# Fitting a helical minibinder to a DUF192 protein

The site on the DUF192 domain-containing protein from Thermodesulfitimonas autotrophica posed a problem of mixed chemistry. Phenylalanines and leucines, on a short helix and several loops, lay among a histidine, arginines and polar backbone groups. A binder had to cover the greasy side chains without leaving buried polar atoms short of partners. All structures and binding effects here were computed, not measured, and may be mistaken.

Target sequence: MLVRVVNESSGNVLAEQAEVARSFGRRLKGLLLRRGLGPSEGLVIEPCNAIHTFFMLFPIDAVFYDFAGCVVAVFPYLVPFRCTPFVREAQGVVELPAGKVAATGTQPGDRLAFLPARFGG

Starting binder, 79 residues: DNEEKELLETAAEAFIIFIKSLKKQAKSPKDIEDLIDFLKEIAKKVKDKEENNESLKDVFEELRDEIKEIIKKLKELLQ

Structure prediction before any mutation:
């Protein structure tokens, strides 16, 4: 499933098309993240309260949100070979291209909306 | 440098705790099999880093050994 992730507090779009990973196998595949993310792409992993970058070749941005869609933590420019701490309040995480958090001004306390993405063709 | 090694050691320890958390979330034999496959891929990548990073070799070796032990325990759950 693809969603459009919007920061309602700023009006900025975090991802035009973000894949949503909810099943155990899909969440594991999402945590491995073998390819880069395009500027309009993202990956939503739910449930999730920590991520790792051990085998990424590039940095990413991570935005953790609670059950109400409120941002509870951001990890901008998370470099390879790191883990985030466990984020107790988190229901899920949005993984984004590195720089997206800074470009959109996304910060704890902001509210996210998860909207249907457009269908191709 | 020594700061990079210490950060990697801390991250490796956090990664093992993270994997043990995922192990608790596995509910079915398929979930356990998926986790084993995930960990095997990670162990392979750790071995590649171990062989290509002389200064960090011990950290990667220890991480790989811990991952292999977790895989062994997961395989026992399938029997």
């Amino acid at each position: 499933m693809l969603v459009r992730v919007v920061n309602e507090s700023s009006g900025n779009v975090l991802a035009e098309q973000a894949e949503v990973a909810r099943s155990f196998g899909r969440r594991l595949k999402g945590l491995l993240l073998r390819r880069g993310l395009g500027p309009s792409e993202g990956l939503v992993i739910e449930p999730c309260n920590a991520i790792h970058t051990f085998f990424m070749l590039f940095p990413i941005d991570a935005v953790f949100y609670d059950f109400a869609g409120c941002v509870v933590a951001v990890f901008p420019y998370l470099v390879p070979f790191r883990c985030t701490p466990f984020v107790r309040e988190a229901q899920g995480v949005v993984e984004l291209p590195a720089g997206k958090v800074a470009a959109t001004g996304t910060q704890p306390g902001d509210r996210l909306a998860f909207l249907p993405a457009r269908f191709g063709g | 440098d020594n700061e990079e090694k210490e950060l990697l050691e801390t991250a490796a320890e956090a990664f093992i705790i993270f994997i043990k958390s995922l192990k608790k979330q596995a509910k079915s034999p398929k979930d356990i099999e998926d986790l084993i496959d995930f960990l095997k891929e990670i162990a392979k990548k750790v071995k590649d880093k171990e062989e290509n990073n002389e200064s960090l070799k011990d950290v990667f070796e220890e991480l790989r050994d811990e991952i292999k032990e977790i895989i062994k325990k997961l395989k026992e759950l399938l029997q």

The binder had three helices, with helices 1 and 2 forming most of the interface. In each round, a script mutated the binder, and the variant was compared with the reference, meaning the best design up to that point.

## 1. Ala11Gln, Ala14Gln and Ile42Phe

On helix 1, Ala11 touched target Phe54 and Ala14 touched target Cys83, while Ile42 on helix 2 lay against target Phe55. The triple variant was predicted to bind better and became the reference.

Gln11 retained target Phe54, reached Arg82 and hydrogen-bonded to the Cys83 backbone. Gln14 stayed on that cysteine, and Phe42 spanned target Phe54 and Phe55. Longer side chains probably filled unused space, although their contributions could not be separated.

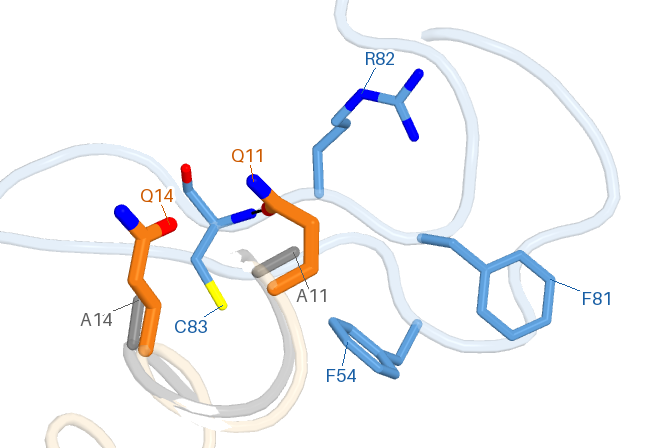
Ala11Gln and Ala14Gln near target Phe54, Arg82 and Cys83, with old side chains in gray, new ones in orange and target residues in blue. Throughout, dashed lines are the polar contacts of just the one model drawn; the text goes by what most predictions agree on, which may be fewer bonds.

## 2. Gln25Asn, Glu41Arg and Lys45Arg

Gln25, late in helix 1, contacted target Phe24 and hydrogen-bonded to Arg27. On helix 2, Glu41 grazed target Leu32 and Lys45 rested on Phe55. Predicted binding deteriorated sharply versus the reference, and the mutations were discarded.

No reliable bound structure emerged. The shorter asparagine may have missed the hydrogen bond, or Arg41 may have been repelled by target Arg34.

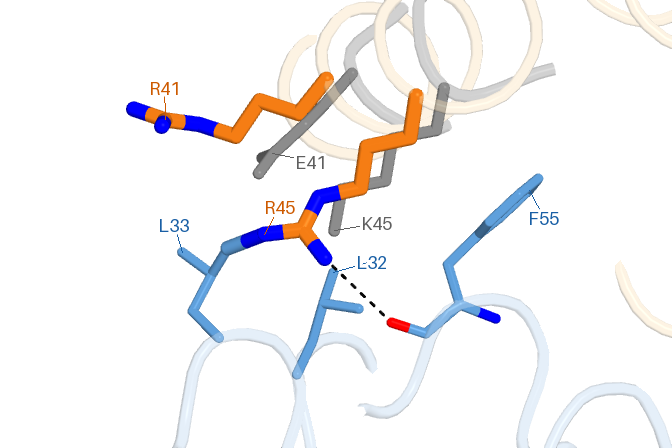
Lys45Arg and Glu41Arg with target Leu32, Leu33 and Phe55.

## 3. Leu7Phe

Leu7, early in helix 1, lay against target Arg82. With Leu7Phe, predicted binding held steady, so the reference kept its leucine.

The ring met the same arginine, and binder Phe42 gained contact with target His52. The extra aromatic surface apparently offered little at this position.

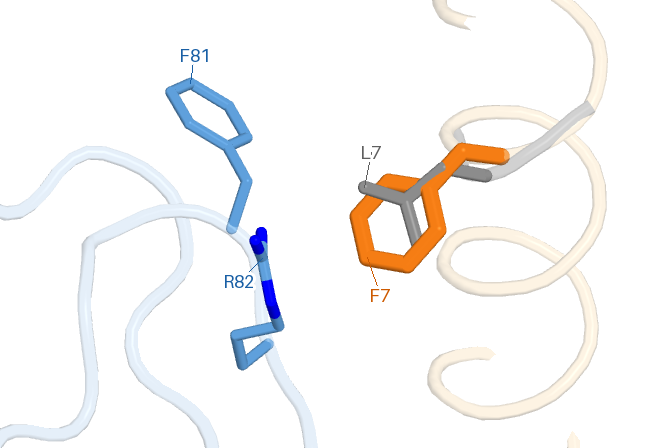
Leu7Phe beside target Phe81 and Arg82.

## 4. Phe18Asn and Glu41Asp

Phe18 on helix 1 contacted target Leu31, Ala50 and His52, whereas Glu41 only brushed Leu32. It seemed that the pair lowered predicted affinity, and it was dropped.

Asn18 touched only target Phe86, and binder Phe15 lost target Phe54. Because Asp41 remained as marginal as the glutamate, lost nonpolar packing at position 18 was the likelier cause.

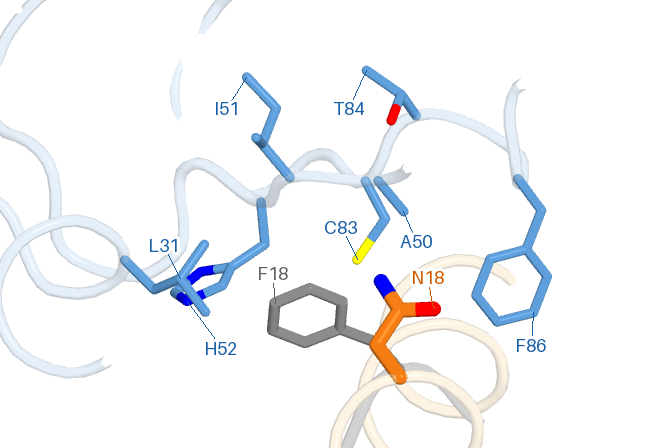
Phe18Asn among target Leu31, Ala50, His52 and Phe86.

## 5. Leu7Val, Phe15Met and Leu35Gln

Leu7 touched target Arg82, and Phe15, midway along helix 1, contacted His52, Phe54 and Cys83. Leu35 on helix 2 covered target Phe24 and Leu28. The variant was predicted to bind far worse and was rejected.

Its placement on the target was uncertain. Removing a central ring and making a hydrophobic contact polar could each have undermined the interface.

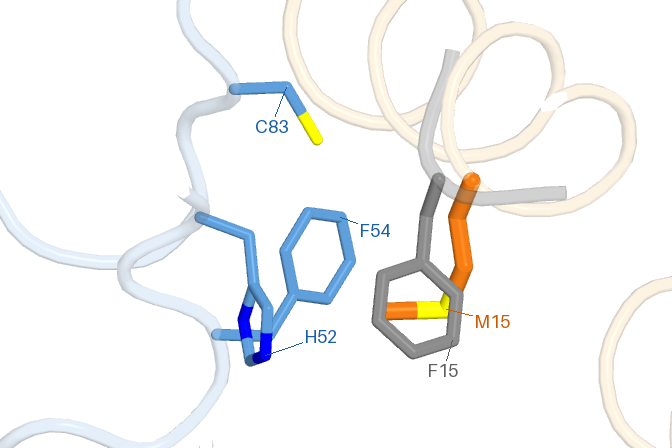
Phe15Met, laid onto the earlier design's pose, with target His52, Phe54 and Cys83.

## 6. Ala12Phe, Leu35Phe and Phe42Gln

Ala12 on helix 1 skimmed target Phe54. Leu35 sat on target Phe24 and Leu28, and Phe42 on Phe54 and Phe55. Modelled binding declined, leaving the reference in place.

Phe12 settled on target Phe54 and Phe35 kept the leucine's partners, but Gln42 made only glancing contacts. Binder Gln11 also lost target Phe54, and binder Leu22 lost target Leu31. The added rings may have displaced neighbours without compensating for the ring removed.

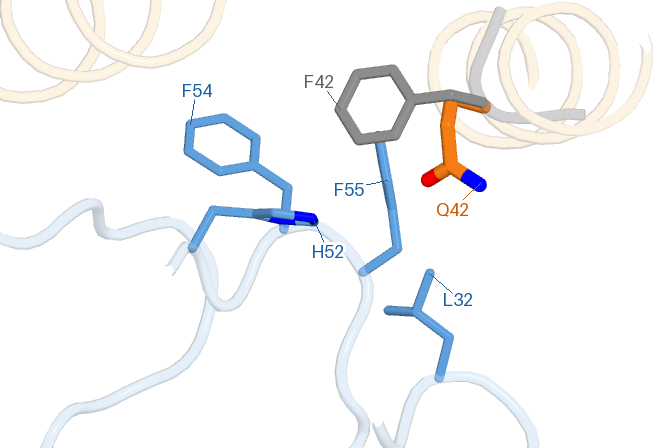
Phe42Gln near target Leu32, His52, Phe54 and Phe55.

## 7. Val46Ser

Val46 on helix 2 rested against target Phe55. With Val46Ser, computed binding was about the same, and the mutation was not retained.

Serine still touched that ring, while binder Leu8 and Phe60 picked up target Phe81. A branched hydrophobic side chain therefore appeared unnecessary here.

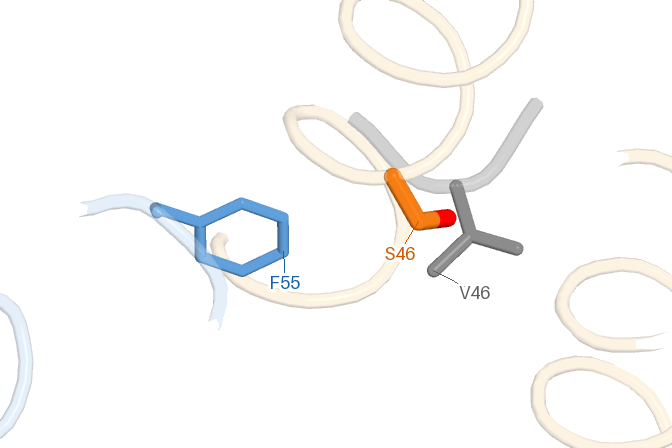
Val46Ser next to target Phe55.

## 8. Glu41Tyr and Phe42His

Glu41 had little contact with target Leu32, and Phe42 lay across Phe54 and Phe55. These mutations appeared to raise predicted affinity, and both entered the reference.

Tyr41 packed against target Leu32 and Arg34, while His42 contacted His52 and Phe55. Binder Leu22 also gained target Leu28, and binder Phe38 gained target Leu31. Tyrosine plausibly covered more of the loop, with histidine preserving a ring in a partly polar setting, but neither was tested alone.

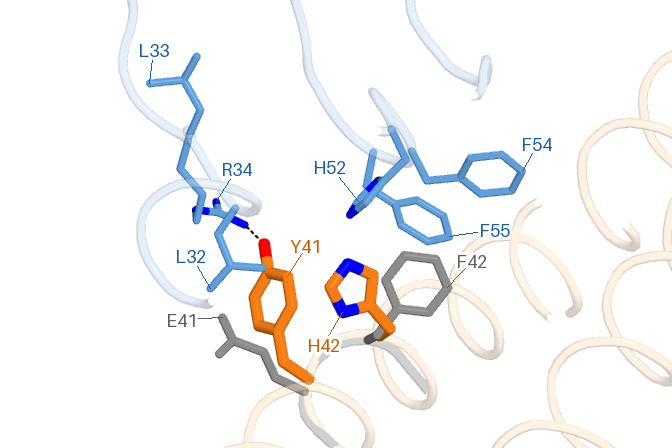
Phe42His and Glu41Tyr with target Leu32, Arg34, His52 and Phe55.

## 9. Phe15Val, Leu35Trp and Tyr41Gln

Phe15 contacted target His52, Phe54 and Cys83, Leu35 contacted Phe24 and Leu28, and Tyr41 contacted Leu32 and Arg34. The variant was expected to bind much worse and was set aside.

As in round 5, changing positions 15 and 35 together yielded no dependable complex. Valine may have left a cavity and tryptophan may have crowded the target helix, with the loss of tyrosine a further possible cost.

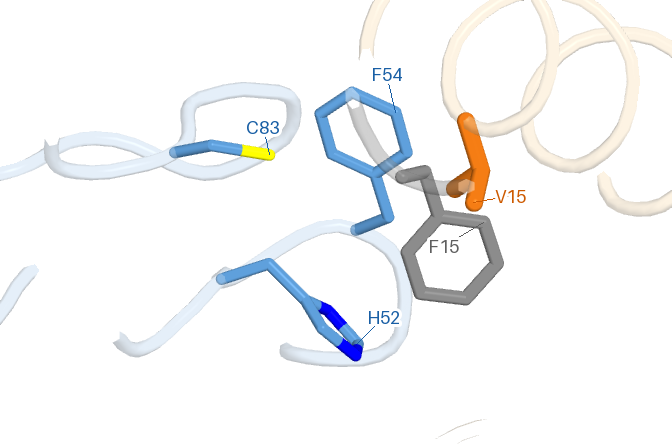
Phe15Val near target His52, Phe54 and Cys83.

## 10. Asp31Ala

Asp31, near the start of helix 2, touched target Phe24. Predicted binding fell relative to the reference, so aspartate stayed.

Alanine touched the same ring, and the contacts did not explain the decline. A favorable charge near the target's arginine-rich helix was one possible role for the aspartate.

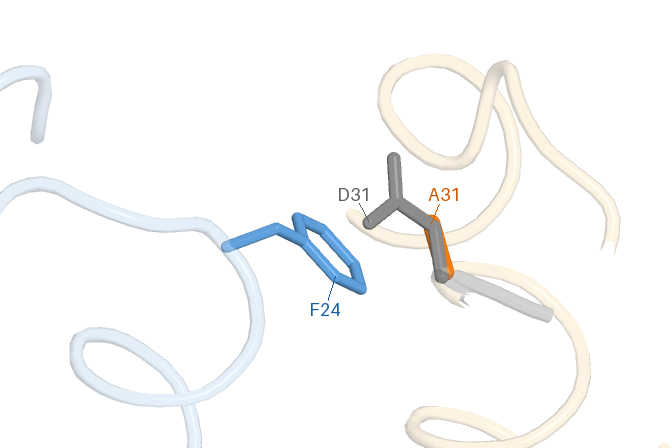
Asp31Ala beside target Phe24.

## 11. Ile17Lys and Phe18Ile

On helix 1, Ile17 lay against target Phe86, and Phe18 against Leu31, Ala50, Ile51 and His52. With both mutations, predicted binding improved, and the variant became the reference.

Lys17 remained on target Phe86, and Ile18 contacted Ala50, Cys83 and Phe86. Binder Gln14 gained a hydrogen bond to the target Thr84 backbone, and binder Leu8 reached target Phe54. Isoleucine, smaller than phenylalanine but nonpolar unlike asparagine, may have let the helix sit closer, although lysine could also have contributed.

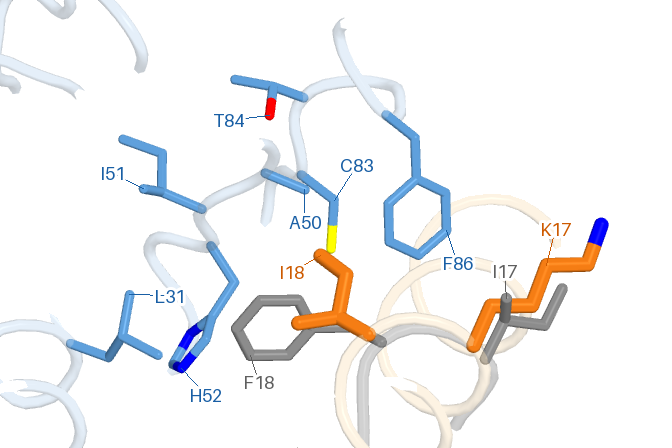
Phe18Ile and Ile17Lys with target Leu31, Ala50, Cys83 and Phe86.

## 12. Leu22Gln

Leu22 on helix 1 touched target Leu28 and Leu31. Glutamine seemed to leave predicted affinity higher and was carried forward.

Gln22 kept only target Leu28. Binder Ile18, Asp34 and Tyr41 gained target Ile51, Gly25 and Leu33, respectively, while binder Leu8, Gln25 and Phe38 lost contacts. The benefit belonged to this mutation, but the exchanges gave no clear explanation beyond a possible reseating of the binder.

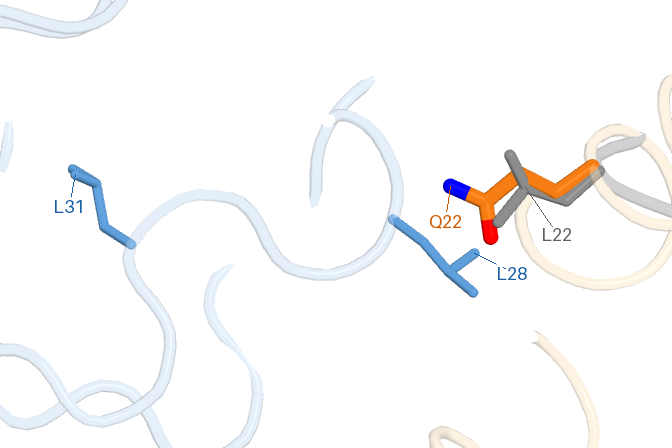
Leu22Gln near target Leu28 and Leu31.

## 13. Gln14Trp, Gln22Tyr and Lys49Ile

Gln14 touched target Cys83 and hydrogen-bonded to the Thr84 backbone, and Gln22 touched Leu28. Lys49 on helix 2 lay against target Phe55 and Phe81. This variant was predicted to bind far worse and was not kept.

Trp14 added target Phe86 but lost the hydrogen bond. Tyr22 spread over target Phe24, Arg27, Leu28 and Leu31, and Ile49 kept the lysine's partners. Broader contact did not help, perhaps because bulky rings fitted poorly or left polar groups unpaired.

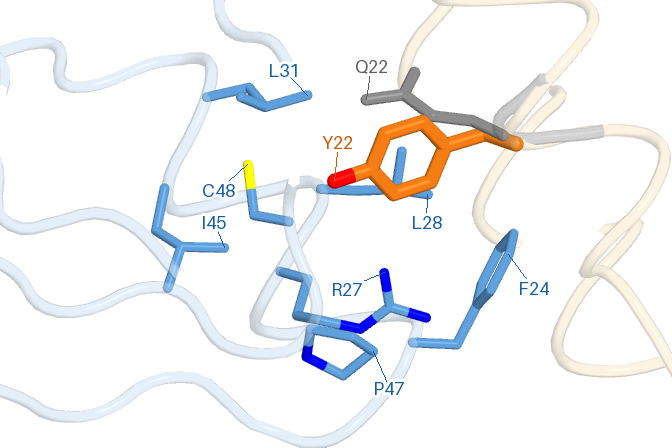
Gln22Tyr among target Phe24, Arg27, Leu28 and Leu31.

## 14. Ile18Leu, Leu35Ile and Tyr41His

Ile18 contacted target Ala50, Ile51, His52, Cys83 and Phe86. Leu35 sat on target Phe24 and Leu28, and Tyr41 on Leu32 and Leu33. Computed binding deteriorated greatly, and the reference stood.

Leu18 and Ile35 kept their predecessors' partners, but His41 lost target Leu33 and binder Asp34 lost target Gly25. These modest changes hardly accounted for so large a decline, which may have reflected sensitivity to side-chain branching.

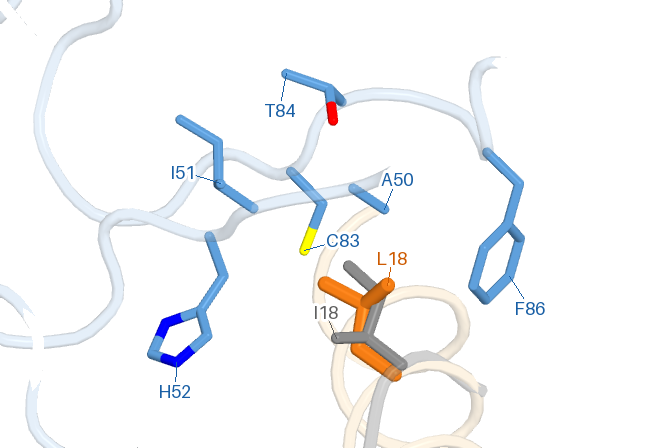
Ile18Leu with target Ala50, Ile51, His52, Cys83 and Phe86.

## 15. Asp34Asn, Phe38Tyr and Val46Ala

Along helix 2, Asp34 touched target Gly25, Phe38 covered Leu28 and Leu32, and Val46 met Phe55. With these mutations, modelled binding improved, giving a new reference.

Tyr38 retained both target leucines and hydrogen-bonded to His52, while Asn34 and Ala46 made only light contact. Binder Leu8 and Ala12 also engaged target Phe54. Adding a polar partner without sacrificing the ring was a plausible, though not isolated, source of the gain.

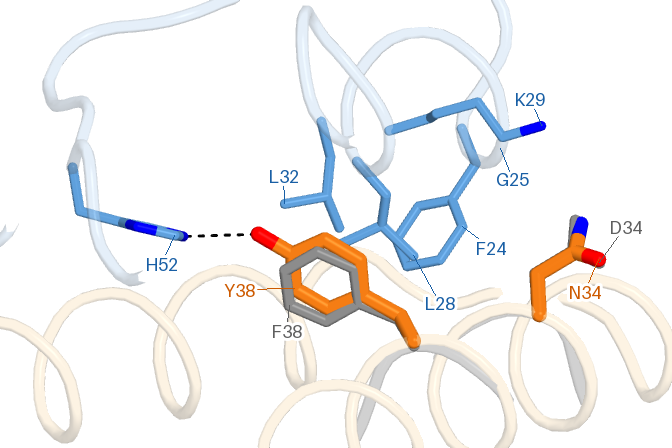
Phe38Tyr and Asp34Asn with target Gly25, Leu28, Leu32 and His52.

## 16. Leu8Ala, Tyr38Leu and Ala46Ile

Leu8 on helix 1 touched target Phe54. Tyr38 covered target Leu28 and Leu32 and hydrogen-bonded to His52, while Ala46 grazed Phe55. Predicted affinity appeared lower, and the mutations were rejected.

Ala8 made no lasting contact, and Leu38 kept only target Leu28. Binder Ala12, Leu35 and His42 also lost contacts. Firmer packing of Ile46 on target Phe55 probably could not offset these losses.

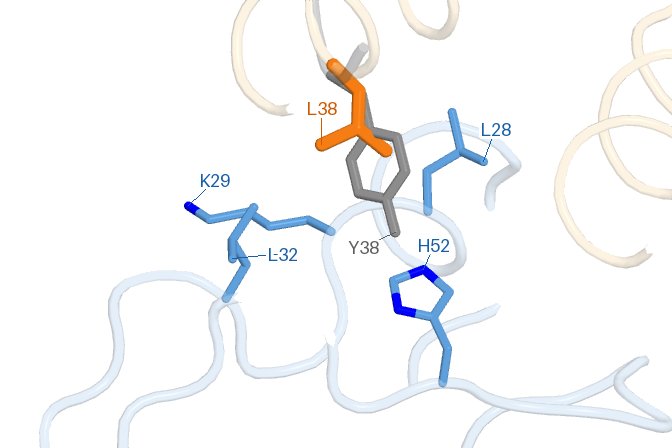
Tyr38Leu near target Leu28, Leu32 and His52.

## What the predictions favored

The best design came from round 15 and combined its mutations with those retained from rounds 1, 8, 11 and 12. It was predicted to bind far better than the starting binder, with a confidently modelled interface.

Final binder: DNEEKELLETQAEQFIKIIKSQKKQAKSPKDIENLIDYLKYHAKKAKDKEENNESLKDVFEELRDEIKEIIKKLKELLQ

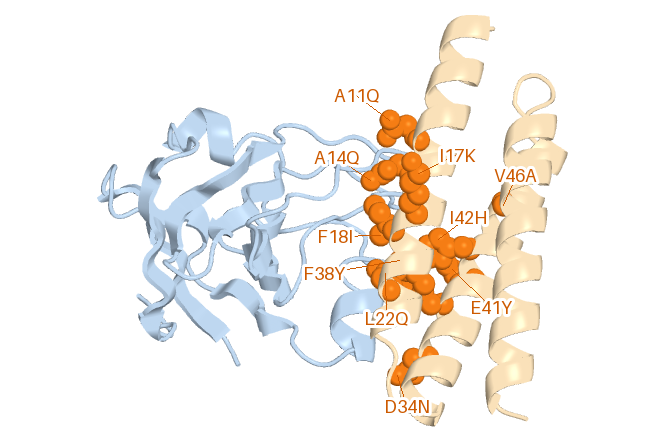
The whole final complex, with the target in pale blue, the binder in pale orange and side chains that differ from the start as orange spheres.

The predictions favored a shape-matched hydrophobic centre: binder Phe15 on target His52 and Phe54, Ile18 between the Ala50 and Phe86 loops, and Leu35 on Phe24 and Leu28. Every variant that changed position 15 or 35 fared worse, though always alongside other mutations. Rings with polar groups suited helix 2, where Tyr38, Tyr41 and His42 surrounded target Leu32 and Tyr38 hydrogen-bonded to target His52.

Around this centre, the models favored binder glutamines at 11 and 14 to meet the target backbone, and at 25 to meet target Arg27. Single mutations supported glutamine over leucine at 22 and aspartate over alanine at 31, while position 7 accepted a ring and position 46 a small side chain. The predictions argued against shrinking the central side chains, assuming leucine and isoleucine to be interchangeable, or adding bulk at the expense of hydrogen bonds.